# An antibody Fv against the serine face of a bacterial acyl carrier protein

The most distinctive residue of this site was a serine at the start of a helix, just after an aspartate. In acyl carrier proteins, this conserved serine normally bears the phosphopantetheine arm.

Target sequence: MSEDIGVADRVVALLTQRLGILPEMVKPTAELAEDLGVDSVDAVEFTLGLEREFNVALPDQVIADVRTVQDVIDLVRERTRALSEAGRG

Starting antibody Fv: VH: QVQLVQSGAEVKETGESLNISCKVSGNSSTDKYFSWVRQMPGNGLEWMGRINPDNSKTNYRPSFQGHVTISADKSTSTAYLQWRSLKASDTAMYYCARLTRIEPEGRFPDYLLLIWGQGTMVTVSS VL: EIVMTQSPLTLPVTPGAPASISCRSSQSLHFVLFGDLLDWYLQKPGQSPQLLIYLVSNRASGVPDRFSGSGSGTDFTLKISRVEAEDVGVYYCMQRLRGYDFGQGTRLEIK

Folding the sequences together gives this model.
């Protein structure tokens, strides 16, 4: 139930602290590739970081449509919410 | 065009420190990372780690974490591999490689170990 | 760490004959944004490694079309349609999904 709290901040932290992206560039509408310069090395590191940080699985089908920072936040919220619902029932 | 020139061969004793270098000649705006790769005598290739010189972010293979330090100087386009205390098992050829961008068919640029230095032979005697 | 297993480890080939090298990973190398993150390198005698094939099947610049790659998931193959003397060396597959891991190498020899 509190799994949505701090998701945005923690996603931003992964981009700024682990990938070294300047905080002022990390806006919800920023595109990972074109605006933030995320490349193949970054994408793999970022995916691993998300899975570890949020204790979720991000299979290929789930991340195929991700383009922006907000898309990542929405994806993580959806996956953490799904885990919480499965645990209840 | 773009070449990686590594420092010369080294003969050292266990416990000594060492810093070897890899300098880019003819830098390209599409190159981004340096990696170091070890090749022990008669053996295959082993990736040690990489650095992004723009932000100094490093990633190490866990077996090398704490044993070596990878660094770079962006102003001189030079990467370094450093040991504080060499072991006999550090005897090997050490390659630097630069990750070069290729134009992607997808949404993200891809970086490959395309450009390799000539290697630096390090021999450590006990 | 992803274990990369190549076979054969030594491959003697008659000049002009085809060659095939297998590479198997301990886990799937698939990543939706790039496909399978598997590259092939060649280290000729006395030389630094050089990129041969990237993302399973794409030849690097200057690599002859007699070299081809295929496979998916955990099973990958490098083929040389007609081996030439200049192809002698050690061939490595490498995964780049989680760090970088090379296979143990396949030494191609002319017999």
């Amino acid at each position: 139930m509190s799994e949505d709290i701090g998701v945005a901040d923690r996603v931003v932290a992964l981009l700024t602290q682990r990938l070294g992206i300047l905080p002022e560039m990390v806006k919800p509408t920023a595109e990972l590739a074109e605006d933030l310069g995320v490349d193949s090395v970054d994408a793999v590191e970022f995916t691993l970081g998300l899975e570890r940080e949020f204790n979720v699985a991000l299979p290929d089908q789930v991340i195929a449509d991700v383009r922006t920072v907000q898309d990542v936040i929405d994806l993580v919220r959806e996956r953490t919410r799904a885990l919480s619902e499965a645990g209840r029932g | 065009q773009v070449q990686l020139v590594q420092s010369g061969a080294e003969v050292k004793e266990t416990g000594e420190s060492l810093n070897i270098s890899c300098k880019v000649s003819g830098n390209s705006s599409t190159d981004k990372y340096f990696s170091w790769v070890r090749q022990m005598p008669g053996n295959g290739l082993e990736w040690m780690g990489r650095i992004n010189p723009d932000n100094s972010k490093t990633n190490y293979r866990p077996s090398f974490q704490g044993h070596v330090t990878i660094s770079a100087d962006k102003s001189t386009s030079t990467a370094y591999l450093q040991w504080r205390s060499l072991k006999a098992s550090d005897t090997a050829m050490y390659y630097c490689a630069r990750l070069t961008r290729i134009e992607p068919e997808g949404r993200f640029p891809d970086y490959l170990l395309l450009i390799w230095g000539q290697g630096t032979m390090v021999t450590v005697s006990s | 760490e992803i274990v990369m297993t190549q076979s054969p480890l030594t491959l003697p080939v008659t000049p002009g004959a085809p060659a095939s090298i297998s590479c198997r990973s301990s886990q799937s190398l698939h990543f939706v944004l790039f496909g399978d993150l598997l590259d092939w390198y060649l280290q000729k005698p006395g030389q630094s490694p050089q990129l041969l094939i990237y993302l399973v099947s794409n030849r690097a610049s200057g690599v002859p079309d007699r070299f081809s790659g295929s496979g998916s998931g955990t099973d990958f193959t490098l083929k040389i349609s007609r081996v030439e003397a200049e192809d002698v060396g050690v061939y490595y597959c490498m995964q780049r999904l989680r760090g970088y891991d090379f296979g143990q190498g396949t030494r191609l020899e002319i017999k």

All structures and binding outcomes here were computed predictions, and none came from an assay. Numbering ran sequentially along each chain, without an antibody numbering scheme.

At the start, CDR-H3 covered the serine, target S40, and its neighbour D39. The other heavy-chain loops reached target L19, V41, D42 and E45, while the light chain lay along V44, T47, L48 and the helix beginning at D60. Each design was made from the best one so far, called the reference, and compared with it.

## Around the S40 helix

Light-chain R98Q was predicted to leave binding about the same. The arginine had rested against target L48, which the shorter glutamine only grazed, while heavy-chain K57 gained a hydrogen bond to the backbone of target R18. The L48 contact seemed to matter little here, and the reference was unchanged.

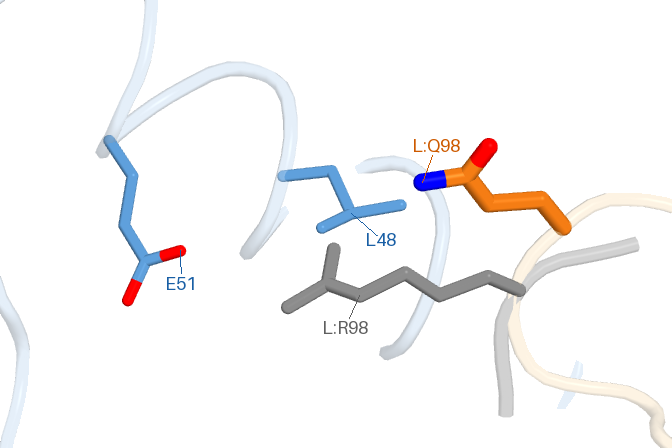
Light-chain R98Q is shown near target L48 and E51, with the old side chain gray, the new one orange and target residues blue. Here and below, any dashes link polar atoms that lie close in one sampled model; only those that persist from model to model count as bonds in the text.

Heavy-chain Y33H also made little difference to predicted binding and was not kept. The tyrosine had hydrogen-bonded to target D39 and D42 and lain against V41, whereas histidine just brushed G37. New contacts elsewhere may have compensated, including a hydrogen bond from light-chain Y100 to target D39.

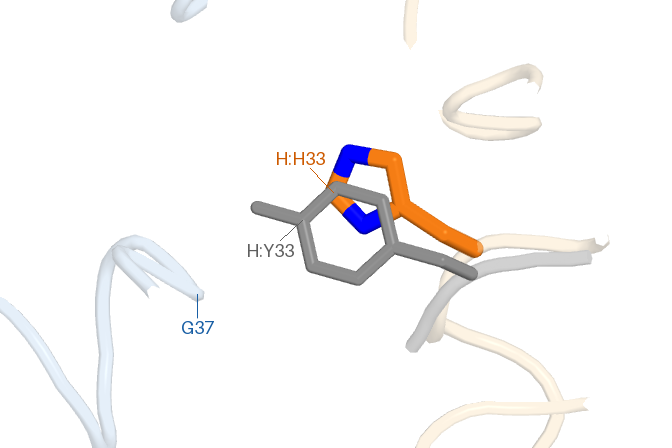
Heavy-chain Y33H is shown beside target G37, with the old binder overlaid on the new pose.

With light-chain R96K, predicted binding again held level, so the reference stayed. The arginine had only skimmed target S40 and V44, and the lysine hydrogen-bonded to S40 through its own backbone. The swap preserved a long, positively charged side chain.

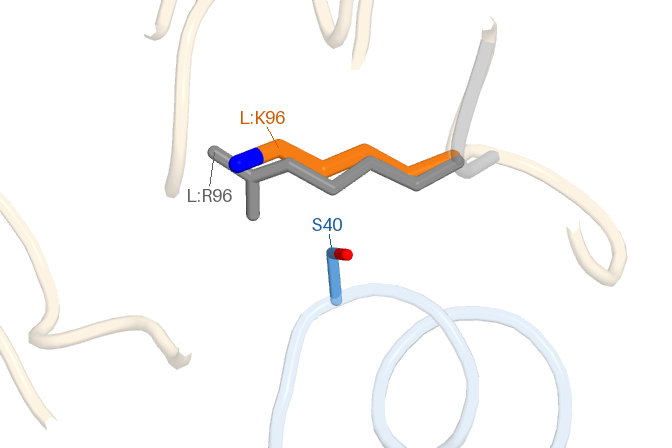
Light-chain R96K is shown beside target S40, with the old binder overlaid on the new pose.

Light-chain R96I was predicted to impair binding and was dropped. The complex could no longer be modelled with confidence, which the arginine's faint contacts did not explain. Since lysine was tolerated, the position may have needed length or positive charge, either to support the loop or to complement an acidic target.

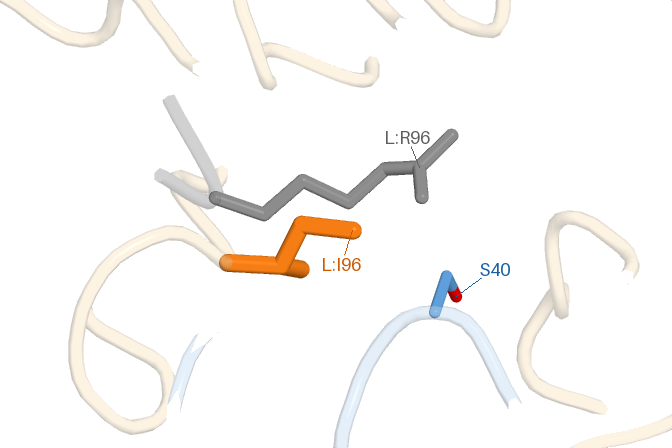
Light-chain R96I is shown near target S40.

## The L19 region and the D60 edge

Heavy-chain K57R and light-chain L97F together were predicted to improve binding. Heavy-chain K57 had leaned on target R18 and L19. The arginine instead hydrogen-bonded to the backbones of target L19 and G37, lay against G20 and I21, and formed a salt bridge with D42, making use of a guanidinium group's ability to donate hydrogen bonds in several directions.

In the light chain, L97 had hardly reached target V44, while the larger phenylalanine covered the greasy V44 and L48. Both changes made chemical sense, but neither was tested alone. The pair became the reference.

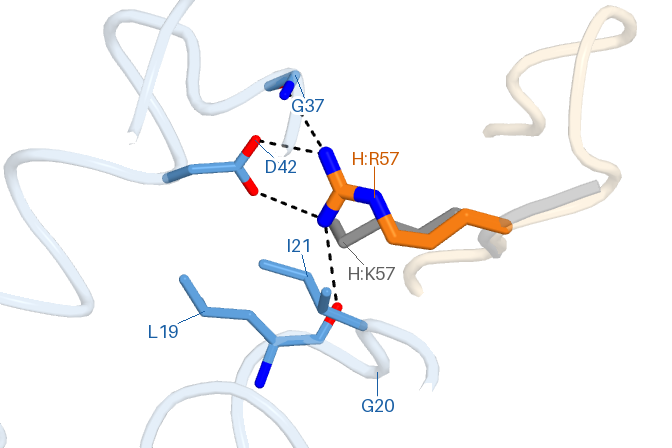
Heavy-chain K57R is shown with target L19, G20, I21, G37 and D42, with the old binder overlaid on the new pose.

Light-chain V32E was predicted to improve binding and was carried forward. Like the valine, the glutamate lay against target D60, and it added a hydrogen bond from its own backbone. It also brought like charges together, so the contacts explained the result only in part. A better-seated CDR-L1 backbone may have outweighed the repulsion.

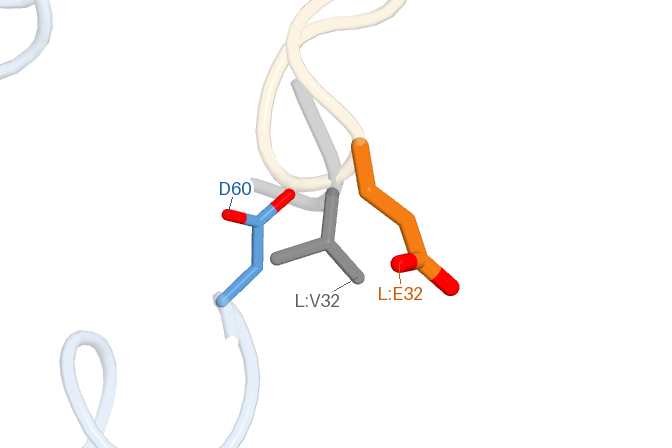
Light-chain V32E is shown beside target D60.

For heavy-chain N59I, the prediction was impaired binding. In this reference the asparagine hydrogen-bonded to the backbone of target L19, something an isoleucine side chain cannot do, and the replacement merely grazed D42. Light-chain contacts with target V44 and L48 also slipped, though one with Q61 appeared. The lost polar link was a plausible cause, and N59 was retained.

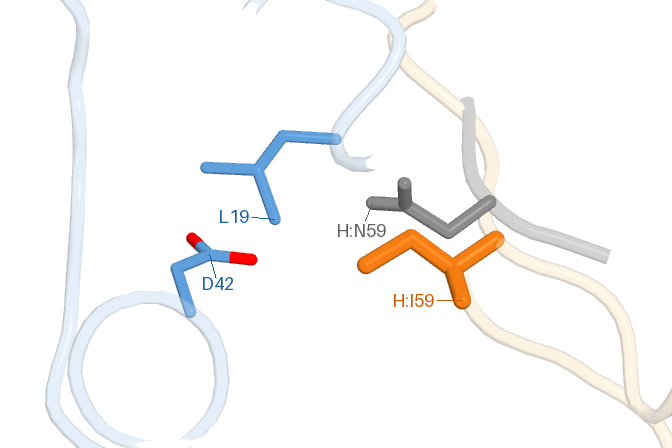
Heavy-chain N59I is shown with target L19 and D42.

## The acidic pair D39 and D42

Heavy-chain Y33W with heavy-chain R50L was predicted to impair binding severely. In the reference, R50 formed salt bridges with target D39 and D42, and Y33 hydrogen-bonded to the backbone of G37. Both replacements settled against target V41, with the tryptophan also hydrogen-bonding to D39.

The pose shifted. Heavy-chain K32 took over the target aspartates, while heavy-chain R57 left target G20 and I21. Extra hydrophobic contact apparently did not make up for the original arrangement, though neither mutation could be blamed alone. Both were discarded.

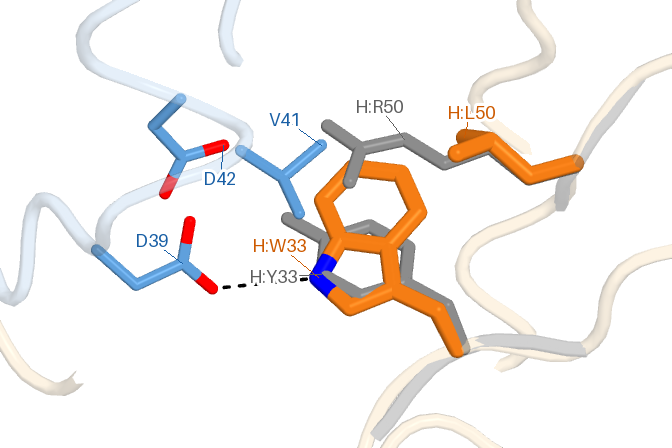
Heavy-chain Y33W and R50L are shown with target D39, V41 and D42, with the old binder overlaid on the new pose.

Combining heavy-chain R50G and light-chain Y100E was also predicted to impair binding greatly, and the reference stood. No reliable pose emerged. Glycine removed the arginine that had paired with target D39 and D42, while glutamate replaced a ring lying on target V41 with an acid close to those aspartates. Either change could have done the damage.

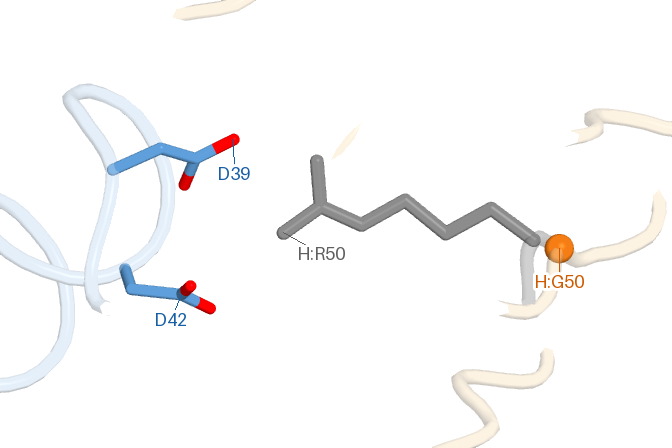
Heavy-chain R50G is shown with target D39 and D42, with the variant overlaid on the earlier design's pose.

## CDR-L1 and its neighbouring loops

Light-chain E32S plus light-chain R96G was predicted to impair binding sharply and was set aside. The serine still touched and hydrogen-bonded to target D60, without the glutamate's repulsion. The glycine, like the arginine, made only faint contact with target V41. However, light-chain F31 lost target T47 and light-chain F34 lost target V44. Given the R96I result, losing the arginine was a reasonable suspect, but this design did not isolate it.

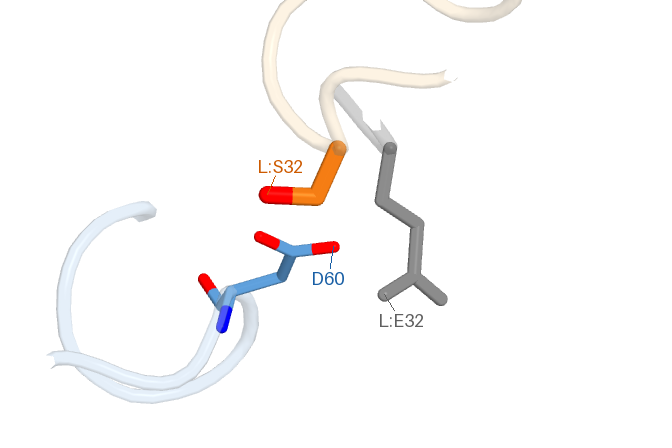
Light-chain E32S is shown beside target D60.

A large impairment of binding was predicted for heavy-chain P109N with light-chain E32F, and neither was kept. The asparagine preserved the proline's backbone hydrogen bond with target S40 but lost its packing against D39. The phenylalanine lay on target D60 and A64 without the glutamate's backbone hydrogen bond, and light-chain F34 again lost target V44. A more flexible CDR-H3, a displaced CDR-L1, or both could have been responsible.

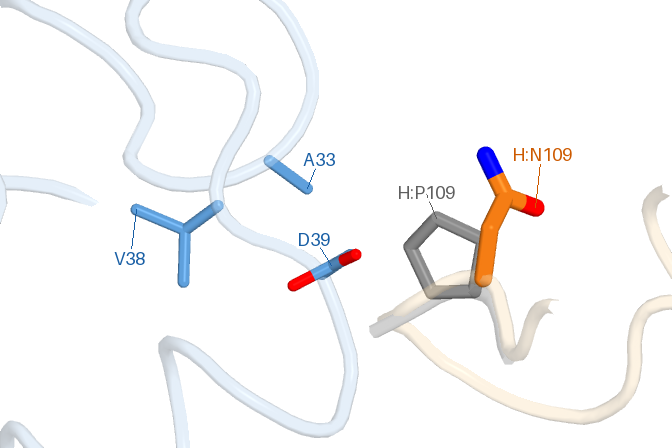
Heavy-chain P109N is shown with target A33, V38 and D39.

The light-chain pair E32F and L33F was predicted to impair binding heavily, leaving the reference in place. Both original residues had hydrogen-bonded to target D60 through their backbones. The rings lost those bonds, with F32 resting on target D60 and I63 and F33 on target A64. Light-chain F31 also came away from target D60. This suggested that backbone placement mattered more here than added bulk.

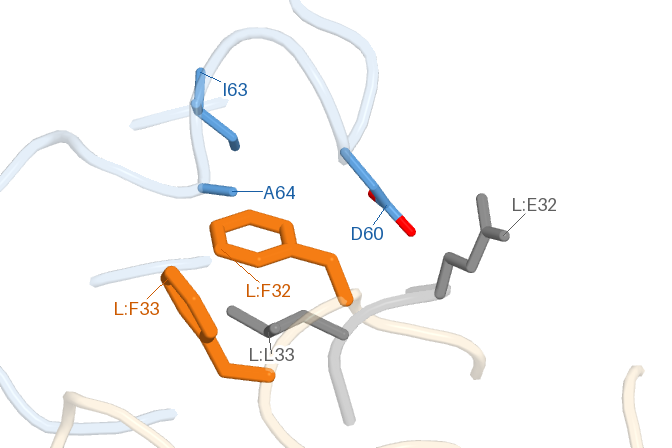
Light-chain E32F and L33F are shown with target D60, I63 and A64.

## S40 and the rim of the site

Heavy-chain D110K was predicted to improve binding and became the reference. The aspartate had touched and hydrogen-bonded to target S40, while the lysine kept only the packing, so no new contact accounted for the gain. Overall electrostatics offered a likely explanation, since a negative charge had turned positive near a face carrying target D39 and D42.

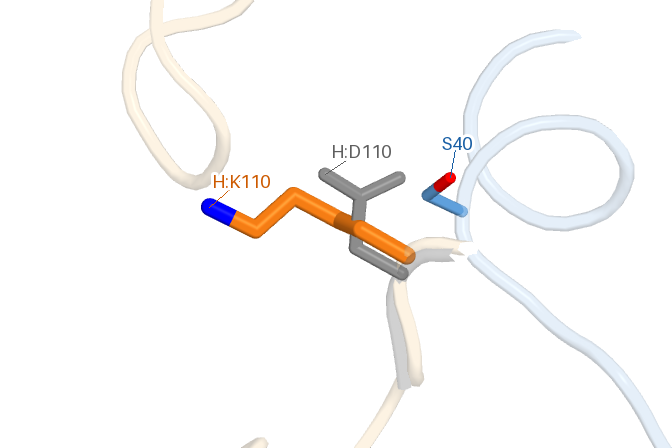
Heavy-chain D110K is shown beside target S40.

Light-chain R98L left predicted binding essentially unchanged and was not adopted. By now the arginine formed a salt bridge with target E45 and touched L48, but also sat near the like-charged R18. Leucine gave up both the attraction and the repulsion and lay against target V44, E45 and L48. As with glutamine earlier, the position appeared tolerant.

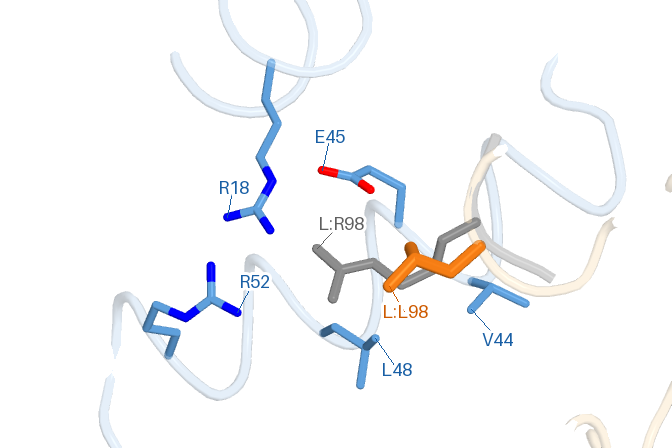
Light-chain R98L is shown with target R18, V44, E45, L48 and R52.

No clear change in binding was predicted for light-chain H30Y, so the histidine stayed. Although it had hydrogen-bonded to target D60 in the starting design, it had no consistent contact in this reference, and tyrosine only brushed D60. New contacts from its neighbours to target Q61 and I63 brought no evident benefit.

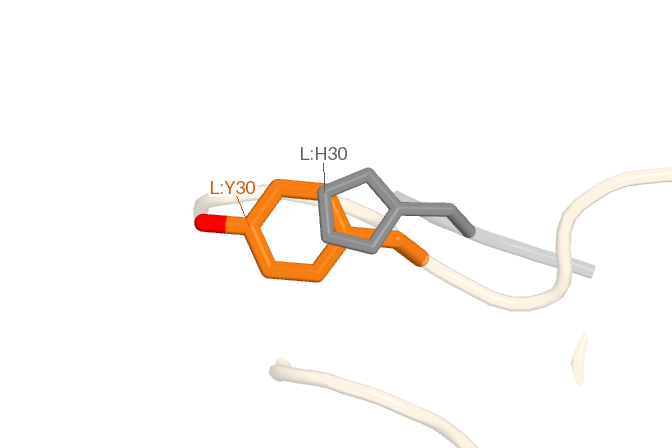
Light-chain H30Y is shown with no target residue close enough to be drawn.

## What the target wanted from a binder

The best design carried heavy-chain K57R and D110K with light-chain V32E and L97F. It was predicted to bind far better than the start, with a confidently modelled interface.

Final sequence: VH: QVQLVQSGAEVKETGESLNISCKVSGNSSTDKYFSWVRQMPGNGLEWMGRINPDNSRTNYRPSFQGHVTISADKSTSTAYLQWRSLKASDTAMYYCARLTRIEPEGRFPKYLLLIWGQGTMVTVSS VL: EIVMTQSPLTLPVTPGAPASISCRSSQSLHFELFGDLLDWYLQKPGQSPQLLIYLVSNRASGVPDRFSGSGSGTDFTLKISRVEAEDVGVYYCMQRFRGYDFGQGTRLEIK

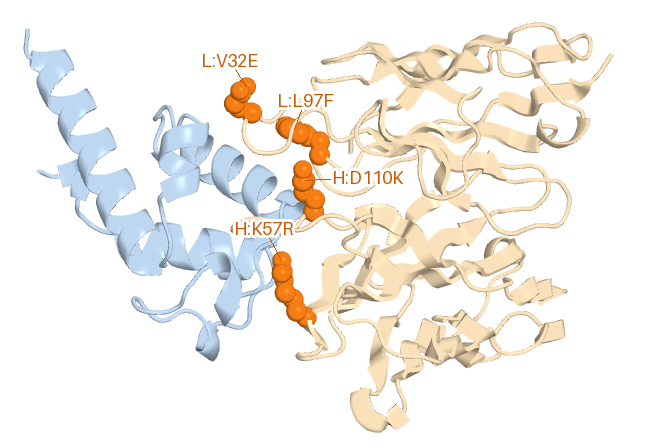
The whole final complex is shown with the target pale blue, the binder pale orange and the side chains that differ from the start as orange spheres.

The predictions favored positive charge around target D39, S40 and D42. Heavy-chain R50 and R57 supplied the salt bridges, and lysine did better than aspartate at heavy-chain 110. Hydrogen-bond donors at heavy-chain 57 and 59 suited the exposed backbone of target L19.

The favored design covered the nonpolar patches with rings. Heavy-chain F108 lay across target L32, A33, V38 and A43, with P109 beside it against D39. Light-chain F31, F34 and F97 surrounded target V44, and light-chain Y100 covered target V41. At target D60, the predictions favored backbone hydrogen bonds from light-chain E32 and L33, even with a like charge nearby.

Heavy-chain 33 tolerated histidine, and light-chain 30 and 98 had some freedom. The predictions argued against isoleucine at heavy-chain 59 or light-chain 96, where a polar residue and a long basic one, respectively, did better. On the less certain evidence of paired mutations, they also argued against removing heavy-chain R50 or P109 and against placing bulky aromatics at light-chain 32 and 33.